Designing a nanobody against a bacterial four-helix bundle

A tyrosine sits near the start of the target chain, its aromatic ring sharing a helix with leucines and charged side chains. The target is a bacterial four-helix bundle protein, and the binder is a nanobody of 121 residues. The structures and binding effects described here, however plausible, are computed and have not been measured.

Target sequence: MNSVAYDKAFSFALDIIELYKNLTLKKREYVLSKQILRSGTSIGANIKEGINGQSKKDFLSKISIALKEAEETEYWIELLRYSNYIDDKTSSLLLENCKEIIKILVTTIKTTKMNLKL

Starting nanobody: QVQLVESGGGLVQAGGSLRLSCAASGRTYSIKPMGWFRQAPGKEREFVAVVRVITGITDYAHSVKGRFTISRDNAKNTVYLQMNSLKPEDTAVYYCAVEAHYYDRGPIIYWGQGTQVTVSS

The predicted pose of the binder on its target:
């Protein structure tokens, strides 16, 4: 069960968990941190559900949800950046990794739709 | 894949200083912990220092604590090791390293080619 998208999303989720700990323990930020934790860890969870799904349509559905979670995570990173909870350089690196995952998921959806003739 | 390129090694007198640099390509790993290991002839590779990008937390081997400082320039994706009060026992090949963790595999450590540091008496 090794896919590029899943591997990158799992690694990214670990980075998000580390960010969550920093936000809660060092910055005492408890609201936005929960939002980014949920969305950022849900990317990989939905990819895993799609890989283990019963059909290509189920896979497409789960990968589409993963994409929406990645786009939401991008929004939370930007919000944390502009509210000065994370510095510009750390946020830029997180955004690059998040955007890479988004790109892979977009391509995966496009290919899957073509294979399903949708 | 990550590629790590070390520089800044050389020959220095005991008590002197050197600054090692490690540039990482393939920006996927730019936020992962980065650090330095060293290997003296006939010895096992040993931990020297690490920096965690997200938290800024650093850690050092006991033998170098207080003398070495690890830092990172996130804009350049480059980690530095400032080595002060060098001793002959610091003589080694210094390796830059990045630790990444992937599902269904243990942590994977990516190594640079190494840079020689020689401290003369």
């Amino acid at each position: 069960m090794n896919s590029v998208a899943y591997d990158k999303a799992f690694s990214f989720a670990l980075d998000i968990i580390e960010l969550y700990k920093n936000l809660t323990l060092k910055k005492r930020e408890y609201v936005l941190s929960k939002q980014i934790l949920r969305s950022g860890t849900s990317i990989g969870a939905n990819i895993k559900e799609g890989i283990n799904g019963q059909s290509k349509k189920d896979f497409l559905s789960k990968i589409s949800i993963a994409l929406k979670e990645a786009e939401e995570t991008e929004y939370w990173i930007e919000l944390l950046r502009y509210s000065n909870y994370i510095d510009d350089k750390t946020s830029s690196l997180l955004l690059e990794n998040c955007k890479e995952i988004i790109k892979i998921l977009v391509t995966t959806i496009k290919t899957t739709k073509m294979n399903l003739k949708l | 894949q990550v590629q790590l390129v070390e520089s800044g090694g050389g020959l220095v007198q005991a008590g002197g200083s050197l600054r090692l640099s490690c540039a990482a390509s393939g920006r996927t790993y730019s936020i992962k912990p980065m650090g330095w290991f060293r290997q003296a002839p006939g010895k096992e590779r040993e931990f020297v220092a690490v920096v965690r990008v997200i938290t800024g937390i650093t850690d050092y081997a006991h033998s170098v604590k207080g003398r070495f400082t690890i830092s990172r320039d996130n804009a350049k994706n480059t980690v530095y090791l400032q080595m002060n009060s060098l001793k002959p026992e610091d003589t080694a090949v210094y390796y830059c390293a990045v630790e990444a963790h992937y599902y269904d595999r243990g942590p994977i450590i990516y190594w640079g080619q190494g840079t020689q540091v020689t401290v003369s008496s």

Numbering runs sequentially along each chain, not by an antibody scheme. Every edit is made to the nanobody, on the best design so far, called the incumbent. The starting design has no reliable placement on the target, so its residues begin without known contacts.

Problem: Does isoleucine in place of Thr55, in the CDR2 loop, weaken or strengthen binding?

Solution: It weakens predicted binding. The edit trades a hydroxyl for hydrocarbon, but without a dependable model of the complex, no contact explains the loss.

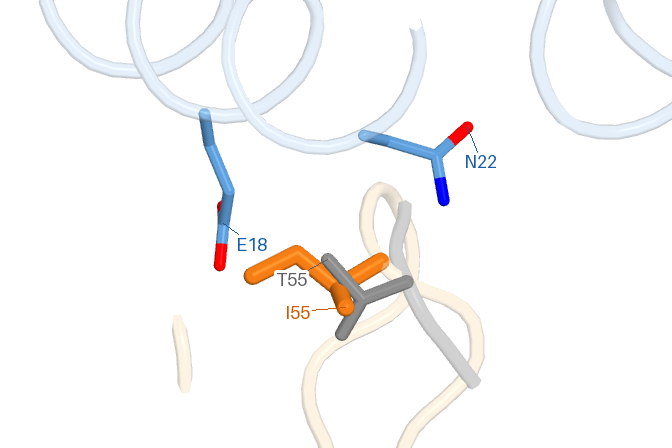
Isoleucine in place of Thr55 near target Glu18 and Asn22, with the old side chain gray, the new one orange and target residues blue. Dashes in these pictures mark polar contacts in a single prediction; the discussion ignores those that don't recur across predictions.

Problem: Take leucine in place of Ile54 and isoleucine in place of Thr55 in CDR2, with tryptophan in place of Tyr103 in CDR3. Is this an improvement or a regression?

Solution: A predicted regression. The loops become more hydrophobic, yet the nanobody's position remains uncertain.

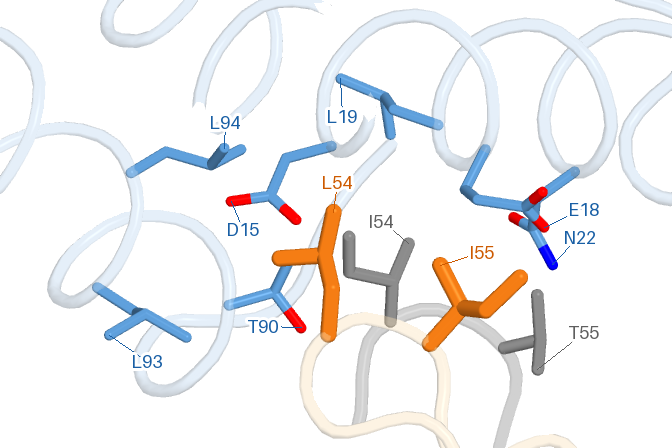
Leucine at 54 and isoleucine at 55, with target residues including Glu18, Leu19 and Leu94.

Problem: What does arginine in place of Ile54 do to the interaction?

Solution: It loosens the modelled interaction. A long, positive side chain replaces a compact, oily one, with no identifiable partner for the charge.

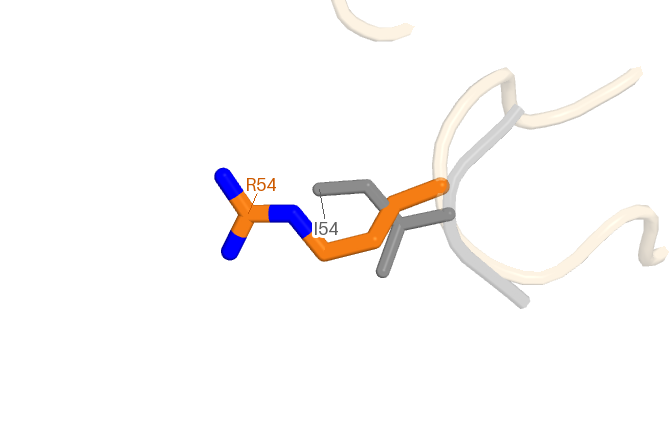
Arginine in place of Ile54, with the old binder laid onto the new pose and no target residue close enough to draw.

Problem: Does phenylalanine in place of Arg27, in CDR1, weaken or strengthen binding?

Solution: Neither; predicted binding is about steady. Swapping the charge for a ring leaves the placement unresolved, and the edit is not kept.

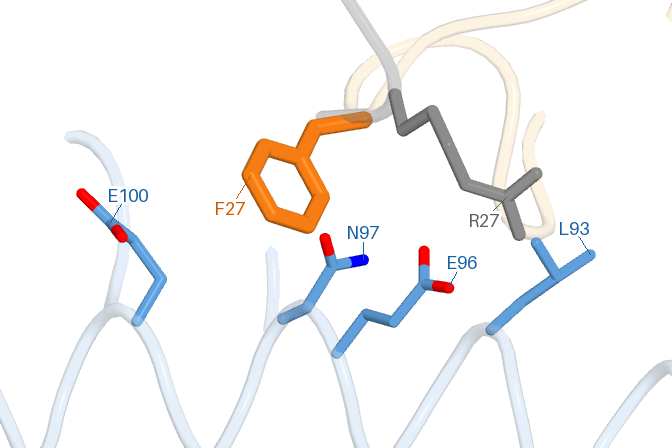
Phenylalanine in place of Arg27, with target Leu93, Glu96, Asn97 and Glu100.

Problem: Do leucine in place of Arg27 and valine in place of Thr28 in CDR1, with isoleucine in place of Thr55, make an improvement or a regression?

Solution: A regression, by prediction. All three edits replace polar groups with hydrocarbon, and no trustworthy interface emerges.

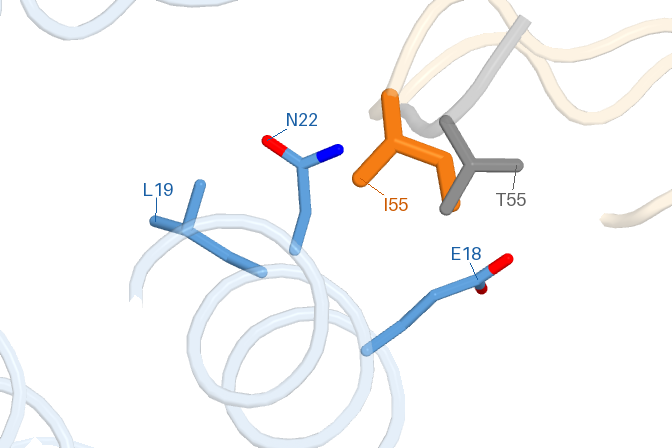
Isoleucine in place of Thr55, with target Glu18, Leu19 and Asn22.

Problem: What happens with serine in place of Arg27, plus aspartate in place of Tyr103 and glycine in place of Arg105 in CDR3?

Solution: The predicted interaction loosens. The loops lose bulk and positive charge, but there are no firm contacts to interpret. The starting design remains the incumbent.

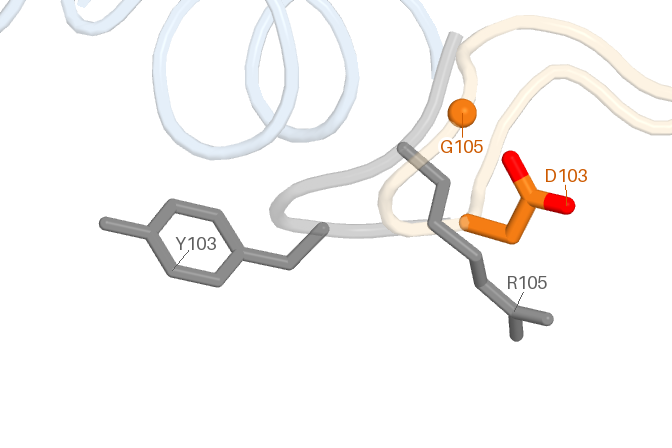
Aspartate at 103 and glycine at 105, with the old binder laid onto the new pose and no target residue within drawing range.

Problem: Do leucine in place of Ile54, phenylalanine in place of CDR3's Tyr102 and tryptophan in place of Tyr103 weaken or strengthen binding?

Solution: They strengthen predicted binding greatly, and this becomes the incumbent. A clear interface appears. Leu54 nestles among target Asp15, Glu18, Leu19, Thr90 and Leu94, with a backbone hydrogen bond to Thr90. Trp103 lies against target Tyr6, Asp7 and Phe10, while Phe102 only grazes Asp7 and Phe10.

Leucine among leucines and a broad ring among aromatics are plausible fits. Yet those same two edits lost earlier alongside Ile55 and Tyr102, so the credit belongs to the combination.

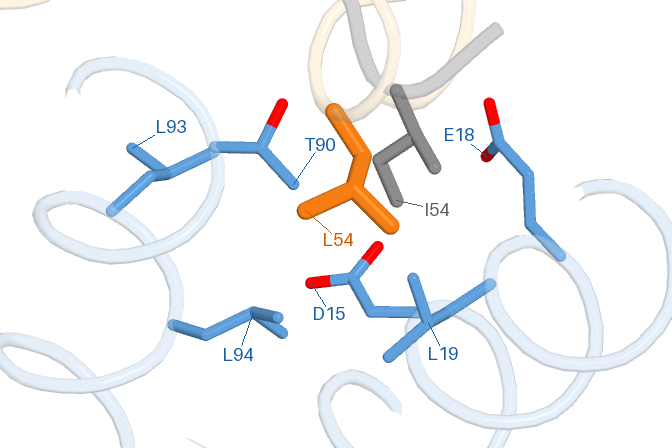
Leucine in place of Ile54, with target Asp15, Glu18, Leu19, Thr90, Leu93 and Leu94.

Problem: In CDR2, Val53 brushes target Leu93, while Phe102 skims target Asp7 and Phe10. Is proline in place of Val53, with tyrosine in place of Phe102, an improvement or a regression?

Solution: A large predicted regression, and the placement becomes uncertain again. Such light contacts hardly explain it. Proline may distort the loop next to Leu54, though neither edit is tested alone.

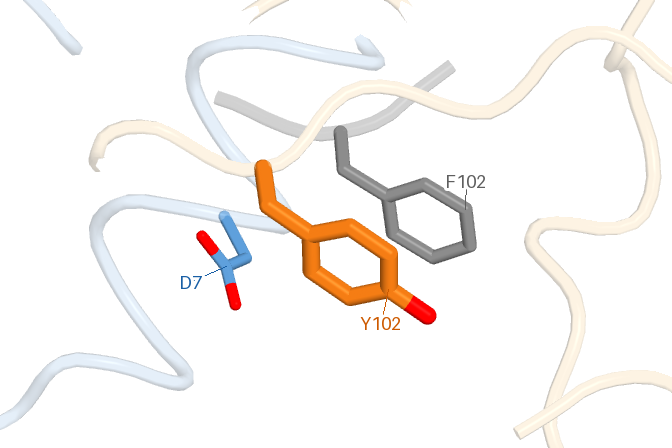
Tyrosine in place of Phe102, with target Asp7.

Problem: Lys32, in CDR1, hydrogen-bonds to target Ser11, lies against Ser11 and Leu14, and forms a salt bridge with Asp15. What does threonine in place of Lys32 do?

Solution: It sharply loosens the modelled interaction, leaving no well-defined complex. Threonine is uncharged and probably too short to do lysine's double job of covering a leucine and reaching an acid.

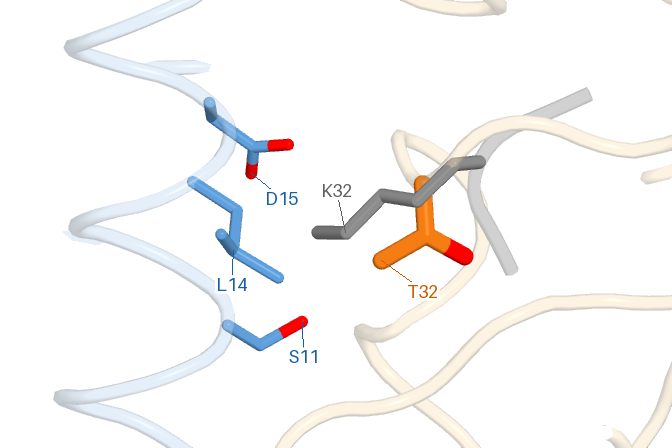
Threonine in place of Lys32, with target Ser11, Leu14 and Asp15.

Problem: Arg52, in CDR2, forms a salt bridge with target Glu18, Leu54 sits by target Leu19 and Leu94, and Phe102 touches lightly. Do lysine in place of Arg52, histidine in place of Leu54 and tyrosine in place of Phe102 weaken or strengthen binding?

Solution: Predicted binding weakens greatly, and the interface can no longer be trusted. Lysine preserves the charge, so a polar histidine among leucines is a reasonable suspect, though not an isolated one.

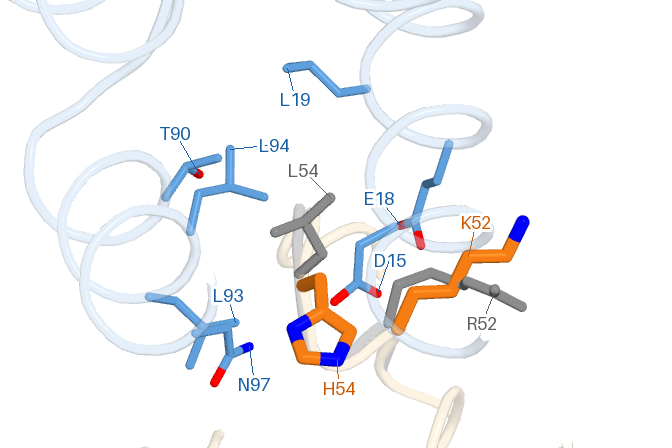
Histidine at 54 and lysine at 52, laid onto the earlier design's pose, with target residues including Glu18, Leu19 and Leu94.

Problem: Arg27 pairs with target Asp7, and Leu54 occupies its leucine-lined patch. Is lysine in place of Arg27, with histidine in place of Leu54, an improvement or a regression?

Solution: A large computed regression, with no reliable placement. His54 is common to this design and the previous one, which adds to the suspicion.

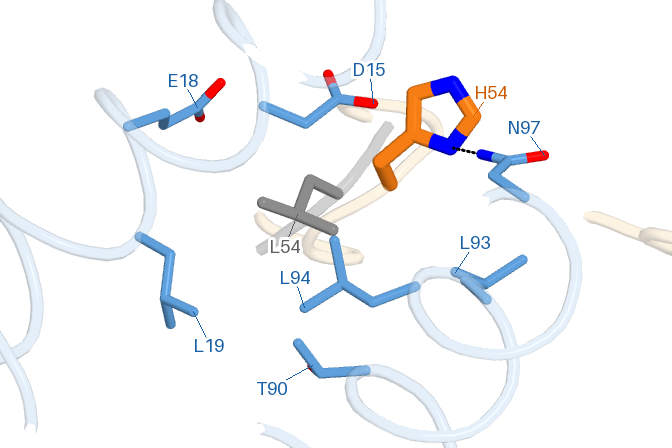
Histidine in place of Leu54, with target residues including Asp15, Leu19 and Leu94.

Problem: Pro33, in CDR1, makes no lasting target contact. Thr55 hydrogen-bonds to target Glu18 and rests against Glu18 and Asn22. What do alanine in place of Pro33 and isoleucine in place of Thr55 do?

Solution: They tighten the predicted interaction, and both carry forward. Ile55 gives up the hydrogen bond but adds target Leu19 to its neighbors, perhaps extending the hydrophobic patch beside Leu54. Ala33 stays out of contact, though it could alter the loop. Ile55 alone hurt the starting design, so any benefit seems to depend on context.

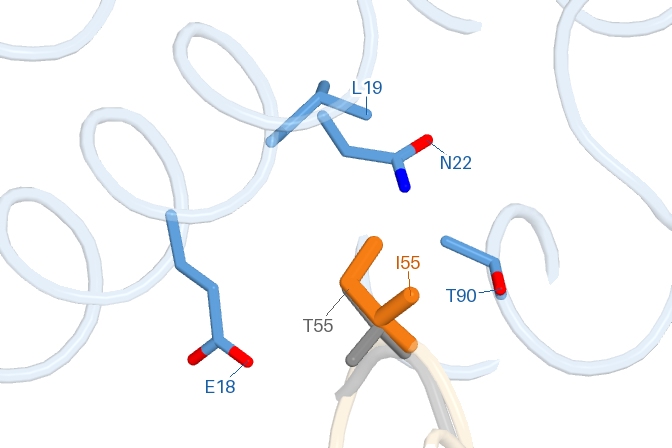
Isoleucine in place of Thr55, with target Glu18, Leu19, Asn22 and Thr90.

Problem: His101, in CDR3, rests against target Leu14. Does isoleucine in place of His101 weaken or strengthen binding?

Solution: It strengthens predicted binding and gives a new incumbent. The partner is still Leu14, whose hydrocarbon side chain probably suits isoleucine better than a polar ring.

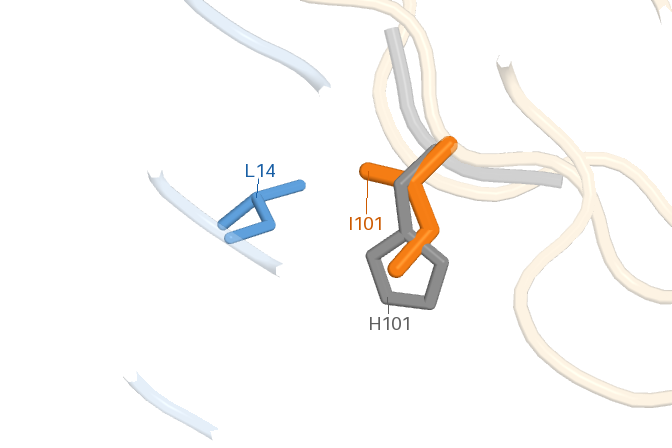
Isoleucine in place of His101, with target Leu14.

Problem: Tyr29, in CDR1, hydrogen-bonds to target Asp7, lies along Asp7 and Lys8, and makes a backbone hydrogen bond to Ser11. Leu54 adjoins target Leu19 and Leu94. Is valine in place of Tyr29, with tyrosine in place of Leu54, an improvement or a regression?

Solution: A large predicted regression, with the complex ill-defined. Valine has no side-chain hydrogen bond donor, and tyrosine may crowd the leucine's spot. Either could be responsible.

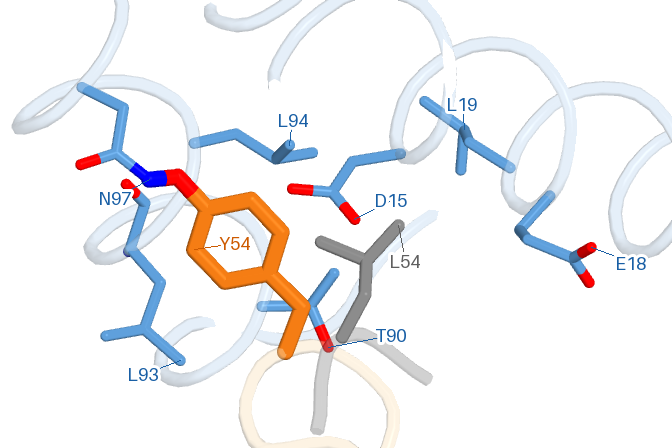
Tyrosine in place of Leu54, with target residues including Leu19, Thr90 and Leu94.

Problem: Arg52 forms a salt bridge with target Glu18. What does histidine in place of Arg52 do?

Solution: It loosens the modelled interaction. Shorter and mostly neutral, His52 keeps no lasting contact, and the missing bridge is the likely cost. Elsewhere, Trp103 takes over from Tyr29 in hydrogen-bonding to target Asp7.

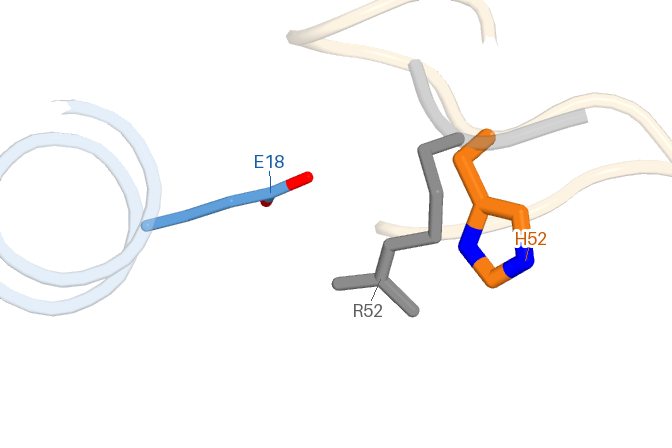
Histidine in place of Arg52, with target Glu18.

Problem: Tyr29 engages target Asp7, Lys8 and Ser11, and Val53 grazes target Leu93. Do tryptophan in place of Tyr29 and leucine in place of Val53 weaken or strengthen binding?

Solution: Neither; predicted binding holds, and the incumbent stays. Trp29 keeps the hydrogen bonds and the Lys8 contact, suggesting that another aromatic donor can serve. Leu53 remains marginal, and added contacts from Leu54 to target Leu93 and from framework Arg72 to target Lys89 bring no clear gain.

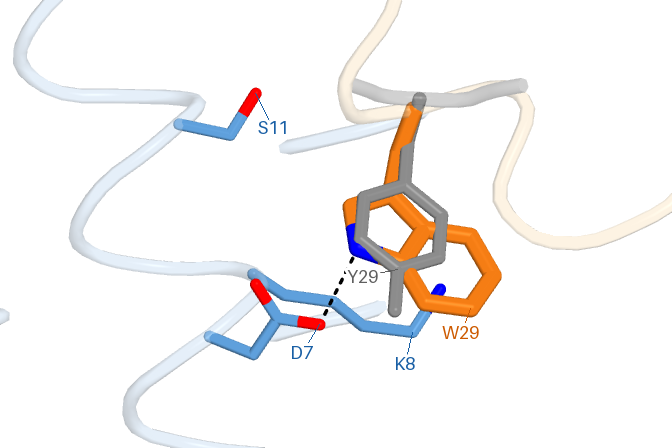
Tryptophan in place of Tyr29, with target Asp7, Lys8 and Ser11.

Problem: Arg52, Leu54 and Ile55 together cover the area around target Glu18 and Leu19. Are proline in place of Arg52, asparagine in place of Leu54 and leucine in place of Ile55 an improvement or a regression?

Solution: A large predicted regression. Pro52 loses the salt bridge, Asn54 touches only target Thr90 and Leu93, and Leu55 trades Asn22 for Thr90. Losing charge pairing and hydrophobic cover together probably explains the drop.

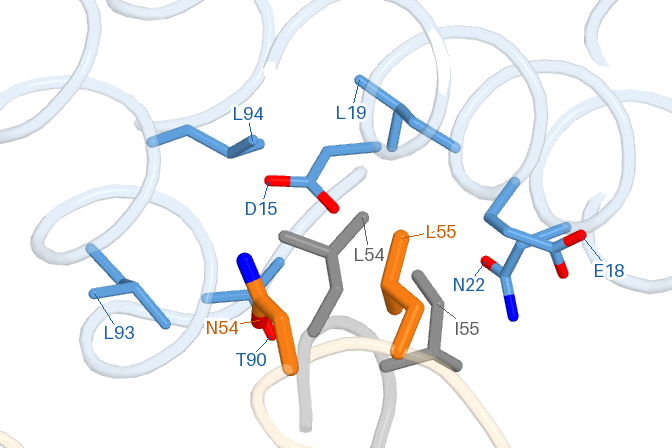
Asparagine at 54 and leucine at 55, with target residues including Glu18, Leu19, Thr90 and Leu93.

Problem: Arg27 pairs with target Asp7, Ile101 meets target Leu14, and Phe102 skims target Phe10. What do histidine in place of Arg27, leucine in place of Ile101 and tyrosine in place of Phe102 do?

Solution: They loosen the predicted interaction. Leu101 and Tyr102 keep the old contacts, but His27 loses the salt bridge, and the hydrogen bond to Asp7 passes from Tyr29 to Trp103. Poorer engagement of that acid is a plausible cause, although no edit is isolated.

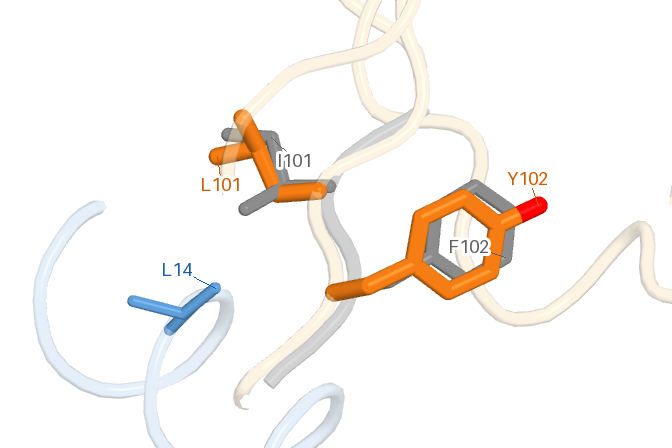
Leucine at 101 and tyrosine at 102, with target Leu14.

The best design overall is the incumbent carrying Ala33, Leu54, Ile55, Ile101, Phe102 and Trp103. It is predicted to bind far better than the start, with a confidently modelled interface.

Final nanobody: QVQLVESGGGLVQAGGSLRLSCAASGRTYSIKAMGWFRQAPGKEREFVAVVRVLIGITDYAHSVKGRFTISRDNAKNTVYLQMNSLKPEDTAVYYCAVEAIFWDRGPIIYWGQGTQVTVSS

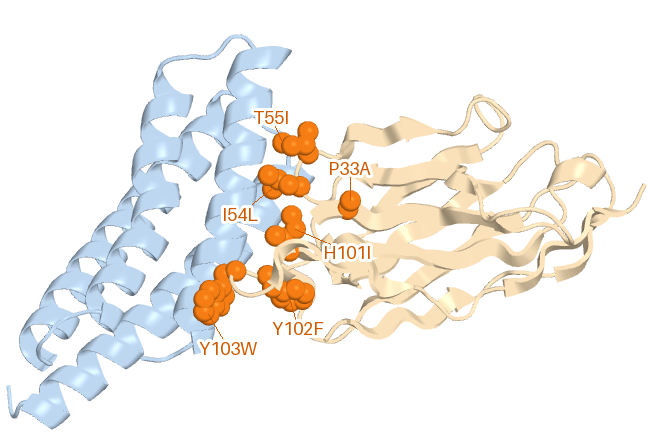
The whole final complex, with the target pale blue, the binder pale orange and side chains that differ from the start as orange spheres.

The predictions favor long, positive side chains facing the target's acids: binder Lys32 at Asp15, Arg52 at Glu18 and, less certainly, Arg27 at Asp7. Position 29 appears to suit an aromatic hydrogen bond donor, either tyrosine or tryptophan.

Alongside these, they favor hydrophobic cover: binder Leu54 by target Leu19 and Leu94, Ile55 next to it, Ile101 on Leu14, and Trp103 against Tyr6 and Phe10. Phe102 belongs to the favored combination, although its slight contact does not explain why. Framework Arg72 and Asn74 lie at the edge, by target Lys89 and Leu93.

The predictions argue against short, neutral replacements at binder positions 32 and 52, and against histidine at 101. Polar or bulky residues at 54 and proline in CDR2 also look unfavorable, though that evidence comes mostly from combined edits.